Side-chain changes in a nanobody against a probable molybdenum cofactor guanylyltransferase

The target is a probable molybdenum cofactor guanylyltransferase from Bacillota, possibly one domain of it.

Target sequence: MDKLSLTAVLLAGGDSKRMGTNKAFLALEGRNLVDIVFEKLDSLFSEVIVVTDRLDEFAYLPARVTTDLLNEGEKNALRGIHAGLTLSSHSSCFAVACDMPFLALSLIHCMSRFAGEFDVVVPRIGPYYQPLFAFYNKTTLEVINRQLENKKLKIVDFYSGLRLKEIGEETVRSFDPHMLSFYNINTKEDYLMAKKFYDPGKSALF

Starting nanobody (the binder), numbered sequentially like the target: EVQLVESGGGLVQAGGSLRLSCVASGIPISLLVLAWYRQPPGNERDWVATILKDLTAYADSVKGRFTVSRDNAKNTLYLQMNSLEPEDTATYYCWDRFYKIWGQGTLVTVSS

Computed backbone of the complex, before any changes:
């Protein structure tokens, strides 16, 4: 299967203080979370950019590994999206966190069909967007810069002025009935449950 | 709209058993990732157990004593609590991961 002419931005920054360790390097069946996510993204996207404040720890990945491009201010996910969009060879980027090892590639592929037409392609489950499982077009860079200057760091705050494609729950569940794509590992109990349902044989495309 | 309603709490003596129920509405329970949490008096909510499909996980403090299960036909999640200890006294909550919805809670009091 040919890779998409789109970029994945893998956000591997931020502290795992609730876990007491860097959760990018927690293992499921002997594979680190970051490696699981990277392998899935690399299988689908022609370009993967890893954004992290720990360059040396991720230098082994066969991808561009970078920090965010801003000199001042607190680190956050929006800065990571900004860096990935700025450096991307393509006009649209899929932004995702490294703590989401159960990504459904078929769902991502479905969402990618809208990436050229909309500024943001993002799932919405009830009132909640999934902003770290979403496509962002380079057209969003100006709004992102304004958001960062105003110190409004909640990613969803800038959606109201953009061409937004919401991916509804029915569409999500048609590719991912239990919505495991959005299962992020934030706590010890999240990790314990993730170890029980991880199946390396089911990481294939589609 | 998705809603969760707990029931089955009450007063029980140490060593006793109790079964809690959490009835879901608005969506089939088989599609949910559900958990039990408990809040001891004056404390934060603590994780108790999670169920996804047929897979379950438990906090160390309840492992071997508590069993989570569900009945899809009744759209109900259960928590079977055996060998209860006074330390299990808490308000027990059912929680859905993706809708981020809590039930109202049901009080369990374990007397010595």
């Amino acid at each position: 299967m040919d890779k998409l002419s789109l970029t994945a931005v893998l956000l591997a920054g931020g502290d795992s203080k609730r876990m007491g360790t860097n959760k990018a390097f927690l293992a499921l069946e002997g594979r680190n979370l970051v490696d699981i996510v990277f392998e899935k993204l690399d299988s689908l996207f022609s370009e993967v950019i890893v954004v992290t404040d720990r360059l040396d720890e991720f230098a082994y990945l066969p991808a561009r590994v970078t920090t965010d491009l801003l000199n001042e201010g607190e680190k956050n996910a929006l800065r990571g999206i900004h860096a990935g969009l700025t450096l991307s060879s393509h006009s649209s980027c899929f932004a995702v966190a490294c703590d989401m090892p159960f990504l459904a590639l078929s769902l991502i592929h479905c969402m990618s069909r809208f990436a050229g037409e909309f500024d943001v392609v993002v799932p919405r489950i009830g009132p909640y967007y999934q902003p770290l499982f979403a496509f962002y077009n380079k057209t969003t860079l100006e709004v992102i810069n304004r958001q960062l200057e105003n110190k409004k760091l909640k990613i969803v705050d800038f959606y109201s002025g953009l061409r937004l494609k919401e991916i509804g729950e029915e569409t999500v569940r048609s590719f991912d009935p239990h919505m495991l794509s959005f299962y992020n590992i934030n706590t010890k109990e999240d990790y314990l449950m993730a170890k029980k349902f991880y199946d390396p044989g089911k990481s294939a495309l589609f | 709209e998705v809603q969760l309603v707990e029931s089955g709490g009450g007063l029980v003596q140490a060593g006793g058993s109790l079964r809690l129920s959490c009835v879901a509405s608005g969506i089939p329970i088989s599609l949910l990732v559900l958990a039990w949490y408990r809040q001891p008096p004056g404390n934060e909510r603590d994780w108790v157990a999670t169920i996804l499909k047929d897979l379950t996980a438990y906090a160390d403090s309840v492992k071997g004593r508590f069993t989570v299960s569900r009945d899809n036909a009744k759209n109900t999640l259960y928590l079977q609590m055996n060998s209860l200890e006074p330390e299990d006294t808490a308000t027990y909550y059912c929680w859905d991961r993706f809708y981020k919805i809590w039930g109202q809670g049901t009080l369990v009091t374990v007397s010595s």

All structures and effects on binding described here are a model's predictions, and none has been measured.

The first trial, L52P+Y99F, is predicted to be severely damaging. In the starting binder, L52 of CDR2 rests against target H178, L180 and F197, while Y99 of CDR3 touches target I125 and hydrogen-bonds to target E169. Proline constrains the backbone and phenylalanine lacks the tyrosine hydroxyl, so either could be responsible. The variant cannot be placed reliably on the target, and the starting sequence remains the working design.

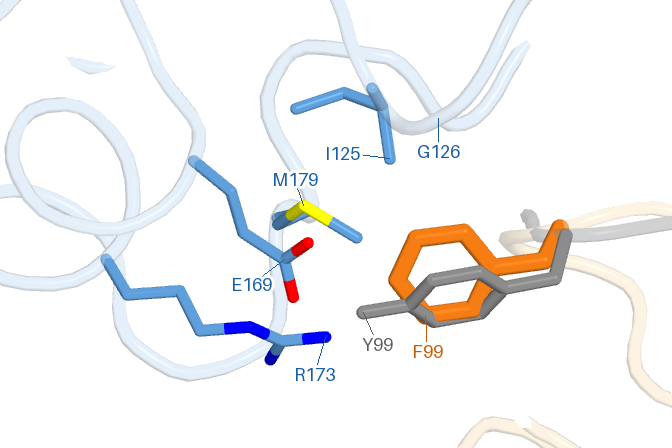
Y99F near target I125, E169 and R173, with the variant laid onto the earlier pose (old side chain gray, new one orange, target residues blue). Each close-up shows one of several predicted models, with close polar atoms joined by dashes; only those that persist from model to model count as bonds in the text.

V33Q+L52M underperforms in silico by a wide margin. Binder V33 in CDR1 only grazes target H178, whereas glutamine hydrogen-bonds to its backbone. M52 keeps target L180 and F197 and trades H178 for Y183. Elsewhere, binder S30 loses its backbone hydrogen bond to H178 and binder F98 leaves Y183, so the new polar contact seems to come at the expense of the surrounding fit.

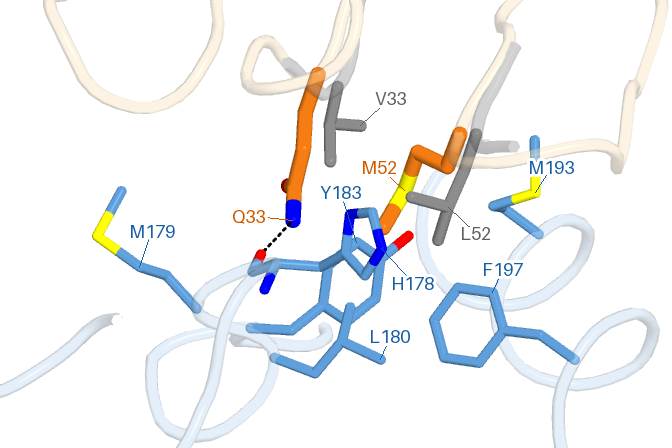
V33Q and L52M beside target H178, L180, Y183 and F197.

L31Y+F98Y is inferior by the score. In CDR1, Y31 repeats leucine's contact and backbone hydrogen bond with target R173. The clearer difference is in CDR3, where F98 lies against target M179, F182 and Y183. Tyrosine keeps M179 and hydrogen-bonds to the backbone of target H178 and M179, but gives up the aromatic neighbors, which may be a poor exchange.

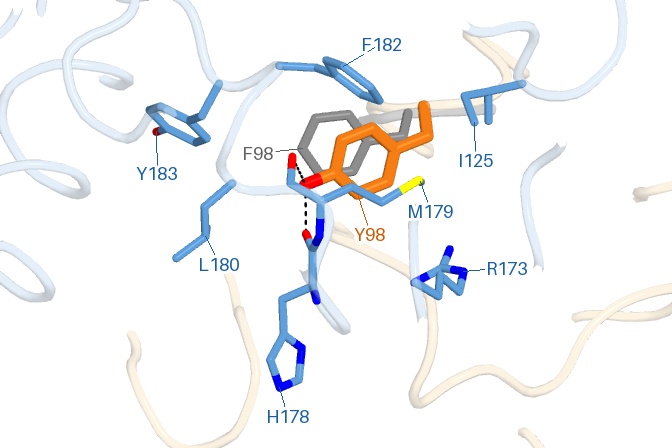
F98Y among target H178, M179, F182 and Y183.

L31D+L55E is predicted to be tolerated, with little net effect. D31 preserves the contact and backbone hydrogen bond with target R173. In CDR2, E55 keeps leucine's contact with target F197 and adds K196, while binder L52 picks up target Y183 and M193. Both acids lie near basic residues, yet neither forms a salt bridge. The starting sequence stays in place.

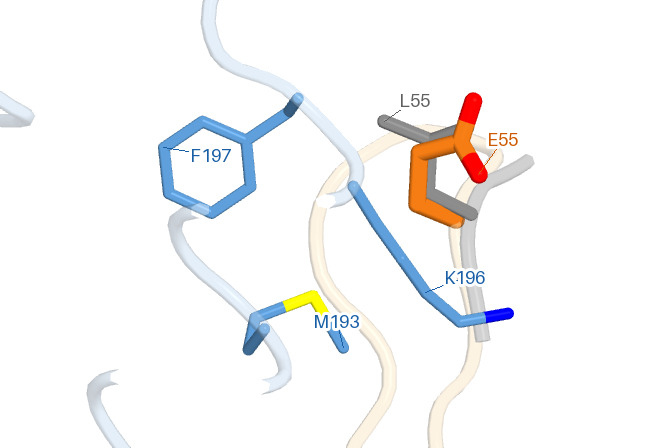
L55E next to target K196 and F197.

The calculation strongly disfavors A57D+R97V, and no dependable pose emerges. Binder R97 in CDR3 normally lies along target Y183, hydrogen-bonds to the N184 backbone and forms a salt bridge with D190. Valine can supply neither polar interaction. In CDR2, aspartate puts a charge where the small A57 meets target L192 and K196. Either change could plausibly disrupt the interface.

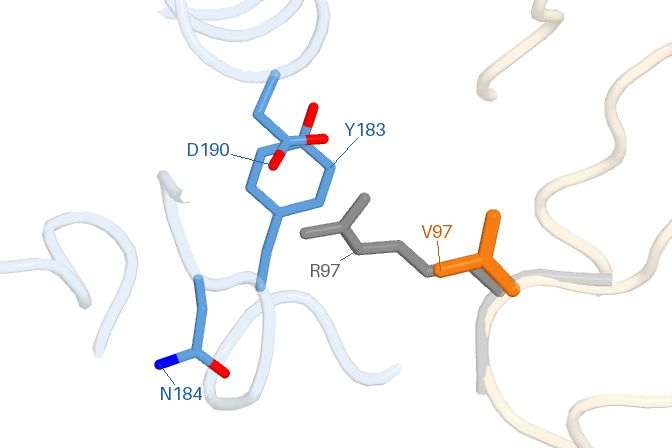
R97V with target Y183, N184 and D190.

L55F+R97K outperforms the starting sequence in silico. F55 extends leucine's contact with target F197 to include K196, as suits a broad ring beside an aromatic residue and a lysine's aliphatic stem. K97 retains arginine's interactions with target Y183, the N184 backbone and D190, and adds a hydrogen bond to the N184 side chain. Binder L52 also gains Y183. The credit cannot be divided, and both changes enter the working design.

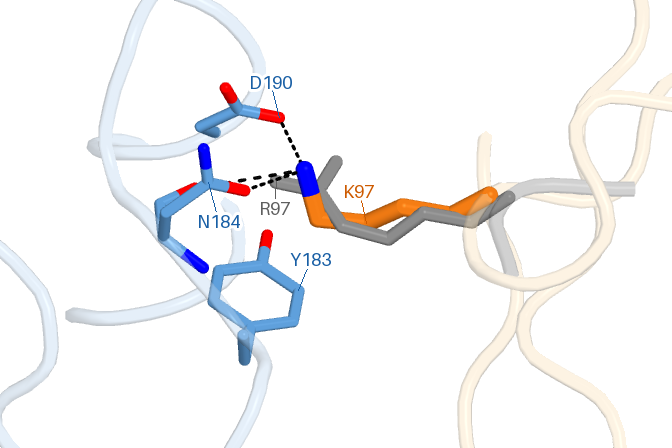
R97K with target Y183, N184 and D190.

F98Y+K100V is predicted to be damaging relative to this new working design. Of phenylalanine's partners, target M179, F182 and Y183, Y98 keeps only F182. V100 in CDR3 forms no lasting contact, whereas the longer lysine reaches target Y128. The pose shifts: binder L31 moves against target I125, E169 and M179, binder Y99 loses I125 and its hydrogen bond to E169, and binder S30 loses its bond to target H178. The altered CDR3 apparently holds the original position less well.

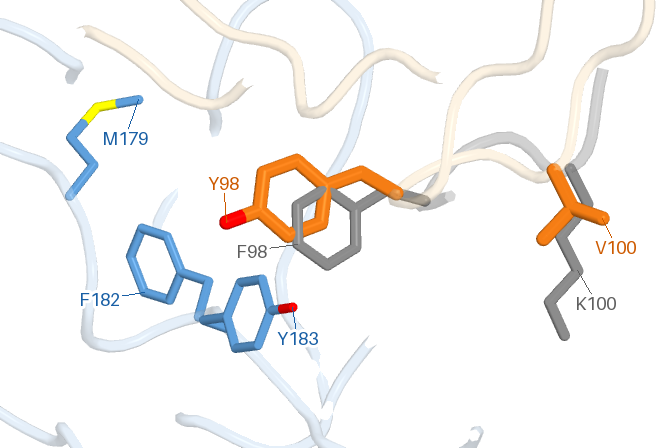
F98Y and K100V with target M179, F182 and Y183, the old binder laid onto the new pose.

L52R+T56Y is far inferior by the score. R52 keeps target L180 and F197 and swaps Y183 for H178, bringing a charge into largely nonpolar surroundings, which is probably costly. In CDR2, Y56 makes the same backbone hydrogen bond to target K196 as threonine. Binder V33 gains Y183, but binder S30 loses its bond to H178 and binder F98 separates from target F182.

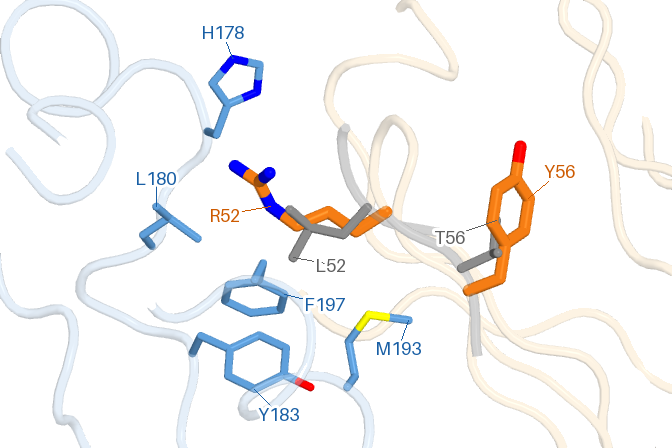
L52R and T56Y, shown with target H178, L180, Y183 and F197.

With K53F+Y99L, the binder underperforms heavily in silico. F53 in CDR2 adds target L180 to lysine's contact with H178. In the working design, Y99 touches target I125 and hydrogen-bonds to E169 and R173; leucine abandons these for target Y128. Binder V2 and L31 find new contacts, while binder S30, L52 and K100 lose target H178, L180 and Y128, respectively. The rearrangement suggests that the tyrosine helps position the binder.

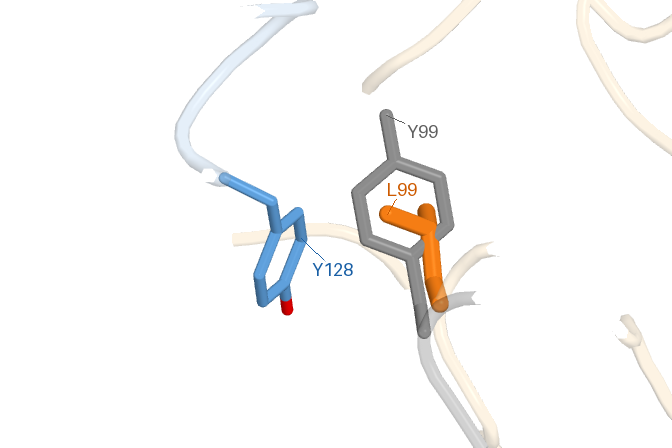
Y99L and target Y128, with the old binder laid onto the new pose.

F55Y+F98G is sharply disfavored by the calculation. Y55 meets target K196 and F197 just as phenylalanine does. G98, however, removes the ring that lies against target M179, F182 and Y183, leaving only faint contact with I125 and M179. Its binder neighbors are affected too, as K97 loses the hydrogen bond to the target N184 side chain and Y99 the one to target R173. The missing ring and a more flexible loop are the likelier causes.

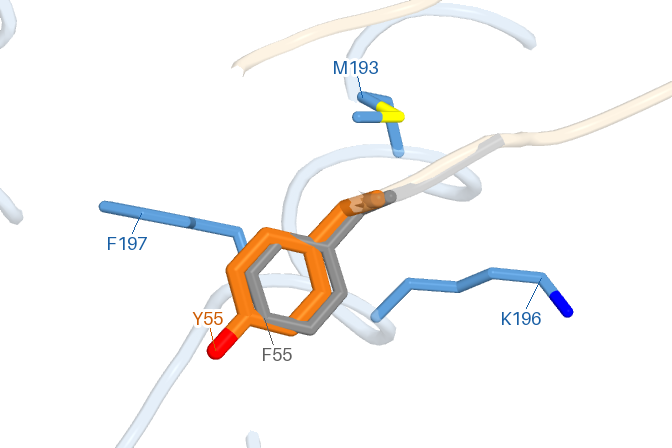
F55Y beside target M193, K196 and F197.

L31R+K53M is predicted to be advantageous. R31 keeps leucine's contact and backbone hydrogen bond with target R173, although it brings like charges close together. M53, uncharged and flexible, retains lysine's contact with target H178 and also reaches F197. Binder Y99 gains target G126 but loses its bond to R173, while binder S30 loses its bond to H178 and binder F98 leaves target Y183. The added nonpolar contact may help, but these mixed effects do not fully explain the gain. Both changes are carried forward.

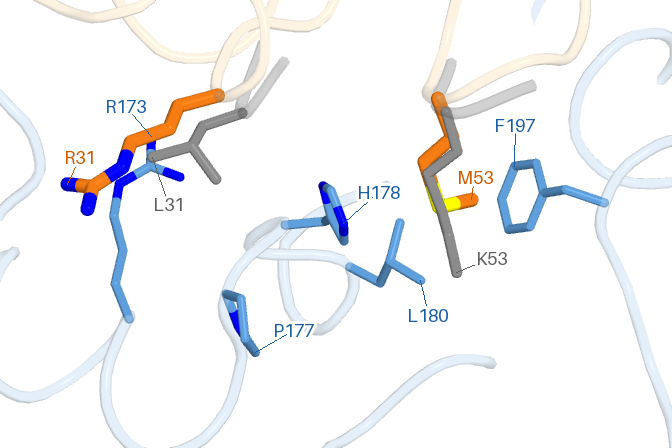
L31R and K53M near target R173, H178 and F197.

F55L+Y99F falls well below the updated working design by the score. Binder F55 now touches target M193 as well as K196 and F197, and the return to leucine gives up M193. F99 keeps target I125 and makes a backbone hydrogen bond to Y128, but loses tyrosine's contact with G126 and its hydrogen bond to E169. Binder L52, M53 and F98 also part from target L180, F197 and F182, respectively, suggesting a looser fit overall.

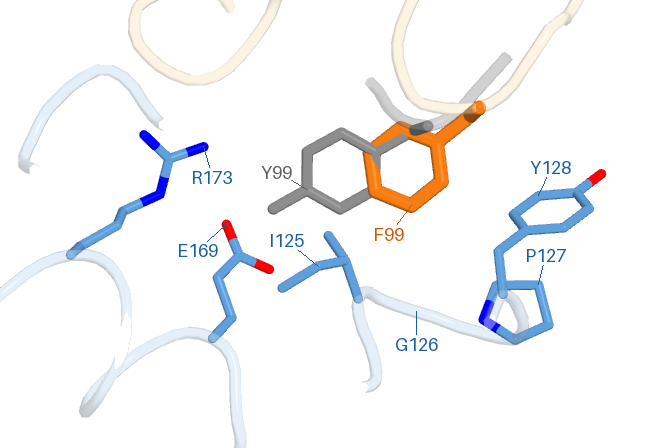
Y99F with target I125, G126, Y128 and E169.

T50N+Y99F is predicted to be highly damaging. N50 in CDR2 touches target M193 as threonine does, and binder Y37 in the framework gains a hydrogen bond to target E189. F99 again trades target G126 and the E169 hydrogen bond for a backbone bond to Y128. Y99F has now fared badly with three different partner changes, which implicates the lost hydroxyl, although the change is not tested alone.

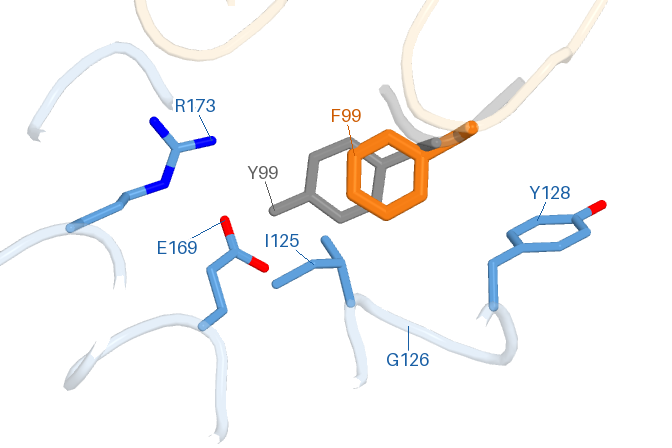
Y99F among target I125, G126, Y128, E169 and R173.

The calculation is essentially indifferent to T50L+I51H. L50 preserves threonine's contact with target M193, and H51 in CDR2, like isoleucine, only brushes that residue. Binder Y37 gains the hydrogen bond to target E189, while binder T56 loses its backbone bond to target K196, and the two may offset each other. The working design is unchanged.

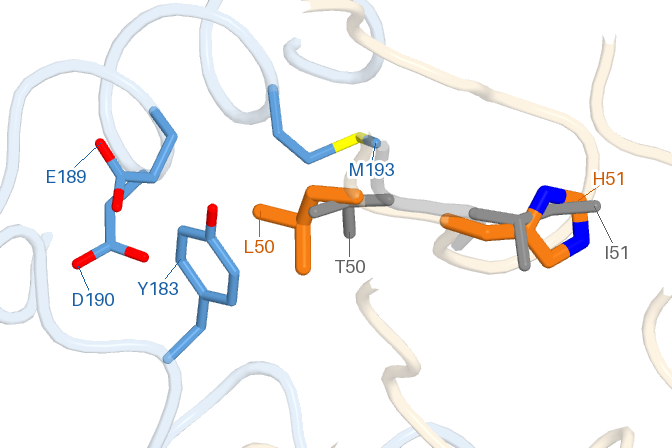
T50L and I51H near target E189 and M193.

L52F+K100R is superior by the score. Binder L52 at this stage contacts target L180, Y183, M193 and F197; phenylalanine keeps them all and adds H178, consistent with a larger ring filling a nonpolar, aromatic-rich site. R100 settles against target Y128, which lysine now only skims, and its flat guanidinium group is well suited to an aromatic neighbor. Binder V33 also gains Y183. Either change may contribute, and both join the working design.

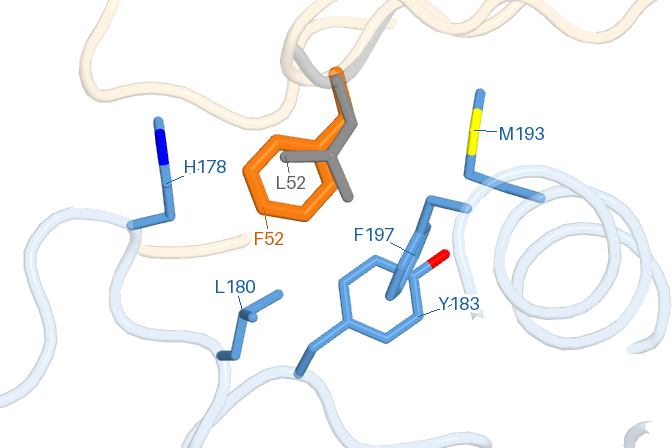
L52F surrounded by target H178, L180, Y183, M193 and F197.

F52D+R100P is heavily disfavored by the calculation, which finds no credible placement for the binder. Aspartate replaces the ring between target H178, L180, Y183, M193 and F197 with a short, charged group that would be costly to bury. Proline removes the side chain that reaches target Y128 and may distort CDR3. Their separate effects cannot be resolved.

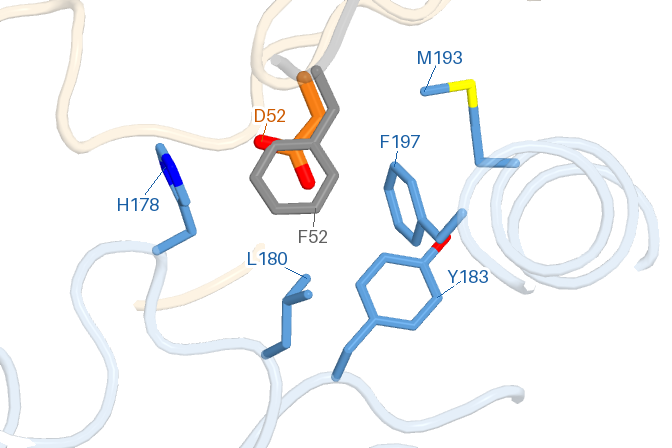
F52D with target H178, L180, Y183, M193 and F197.

K97Y+R100W underperforms markedly in silico. Y97 retains the contact with target Y183 and the hydrogen bond to the N184 backbone, but loses lysine's salt bridge to D190 and its bond to the N184 side chain. W100, despite its size, fails to keep arginine's contact with target Y128. Binder V33 leaves Y183, and binder T56 loses its bond to target K196. Aromatic bulk appears to be a poor substitute for these flexible, basic side chains.

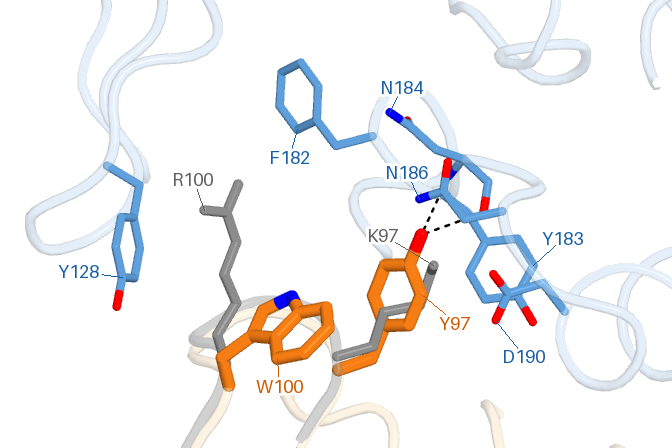
K97Y and R100W with target Y128, Y183, N184 and D190.

The best design is therefore the one reached with L52F+K100R. It carries L31R+L52F+K53M+L55F+R97K+K100R, is far superior to the start by the score, and has a confidently predicted interface.

Final sequence: EVQLVESGGGLVQAGGSLRLSCVASGIPISRLVLAWYRQPPGNERDWVATIFMDFTAYADSVKGRFTVSRDNAKNTLYLQMNSLEPEDTATYYCWDKFYRIWGQGTLVTVSS

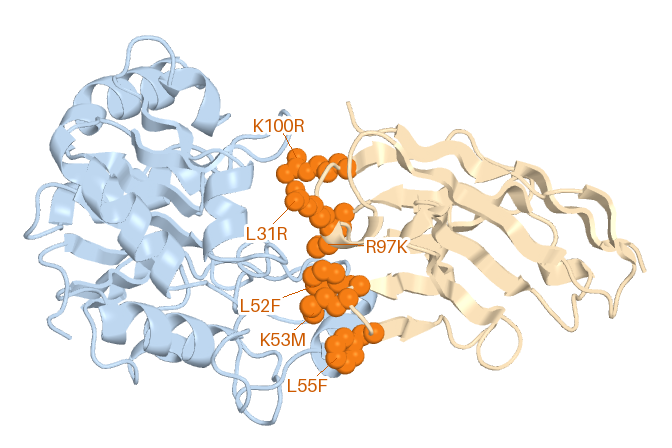
The whole final complex, with the target pale blue, the binder pale orange and the side chains that differ from the start as orange spheres.

The predictions favor a nonpolar CDR2 surface, although every preference here is inferred from paired changes. Binder F52 fills the site formed by target H178, L180, Y183, M193 and F197, with binder M53 and F55 also covering F197. Binder W47, T50 and A57 extend the interface over the target helix bearing L192 and M193.

In CDR3, the favored binder residues are a positively charged K97 for target N184 and D190, F98 against target M179 and F182, Y99 with its hydroxyl bonded to target E169, and a long, basic R100 beside target Y128. Binder position 31 appears more permissive, since every residue tried keeps the backbone bond to target R173, and in the final model R31 also forms a salt bridge with target E170.

The predictions argue against a charge or proline at binder position 52, an uncharged residue at 97, tyrosine or glycine at 98, loss of the hydroxyl at 99, and valine, proline or tryptophan at 100. Overall, they favor close nonpolar packing that leaves the polar links to target E169, N184 and D190 intact.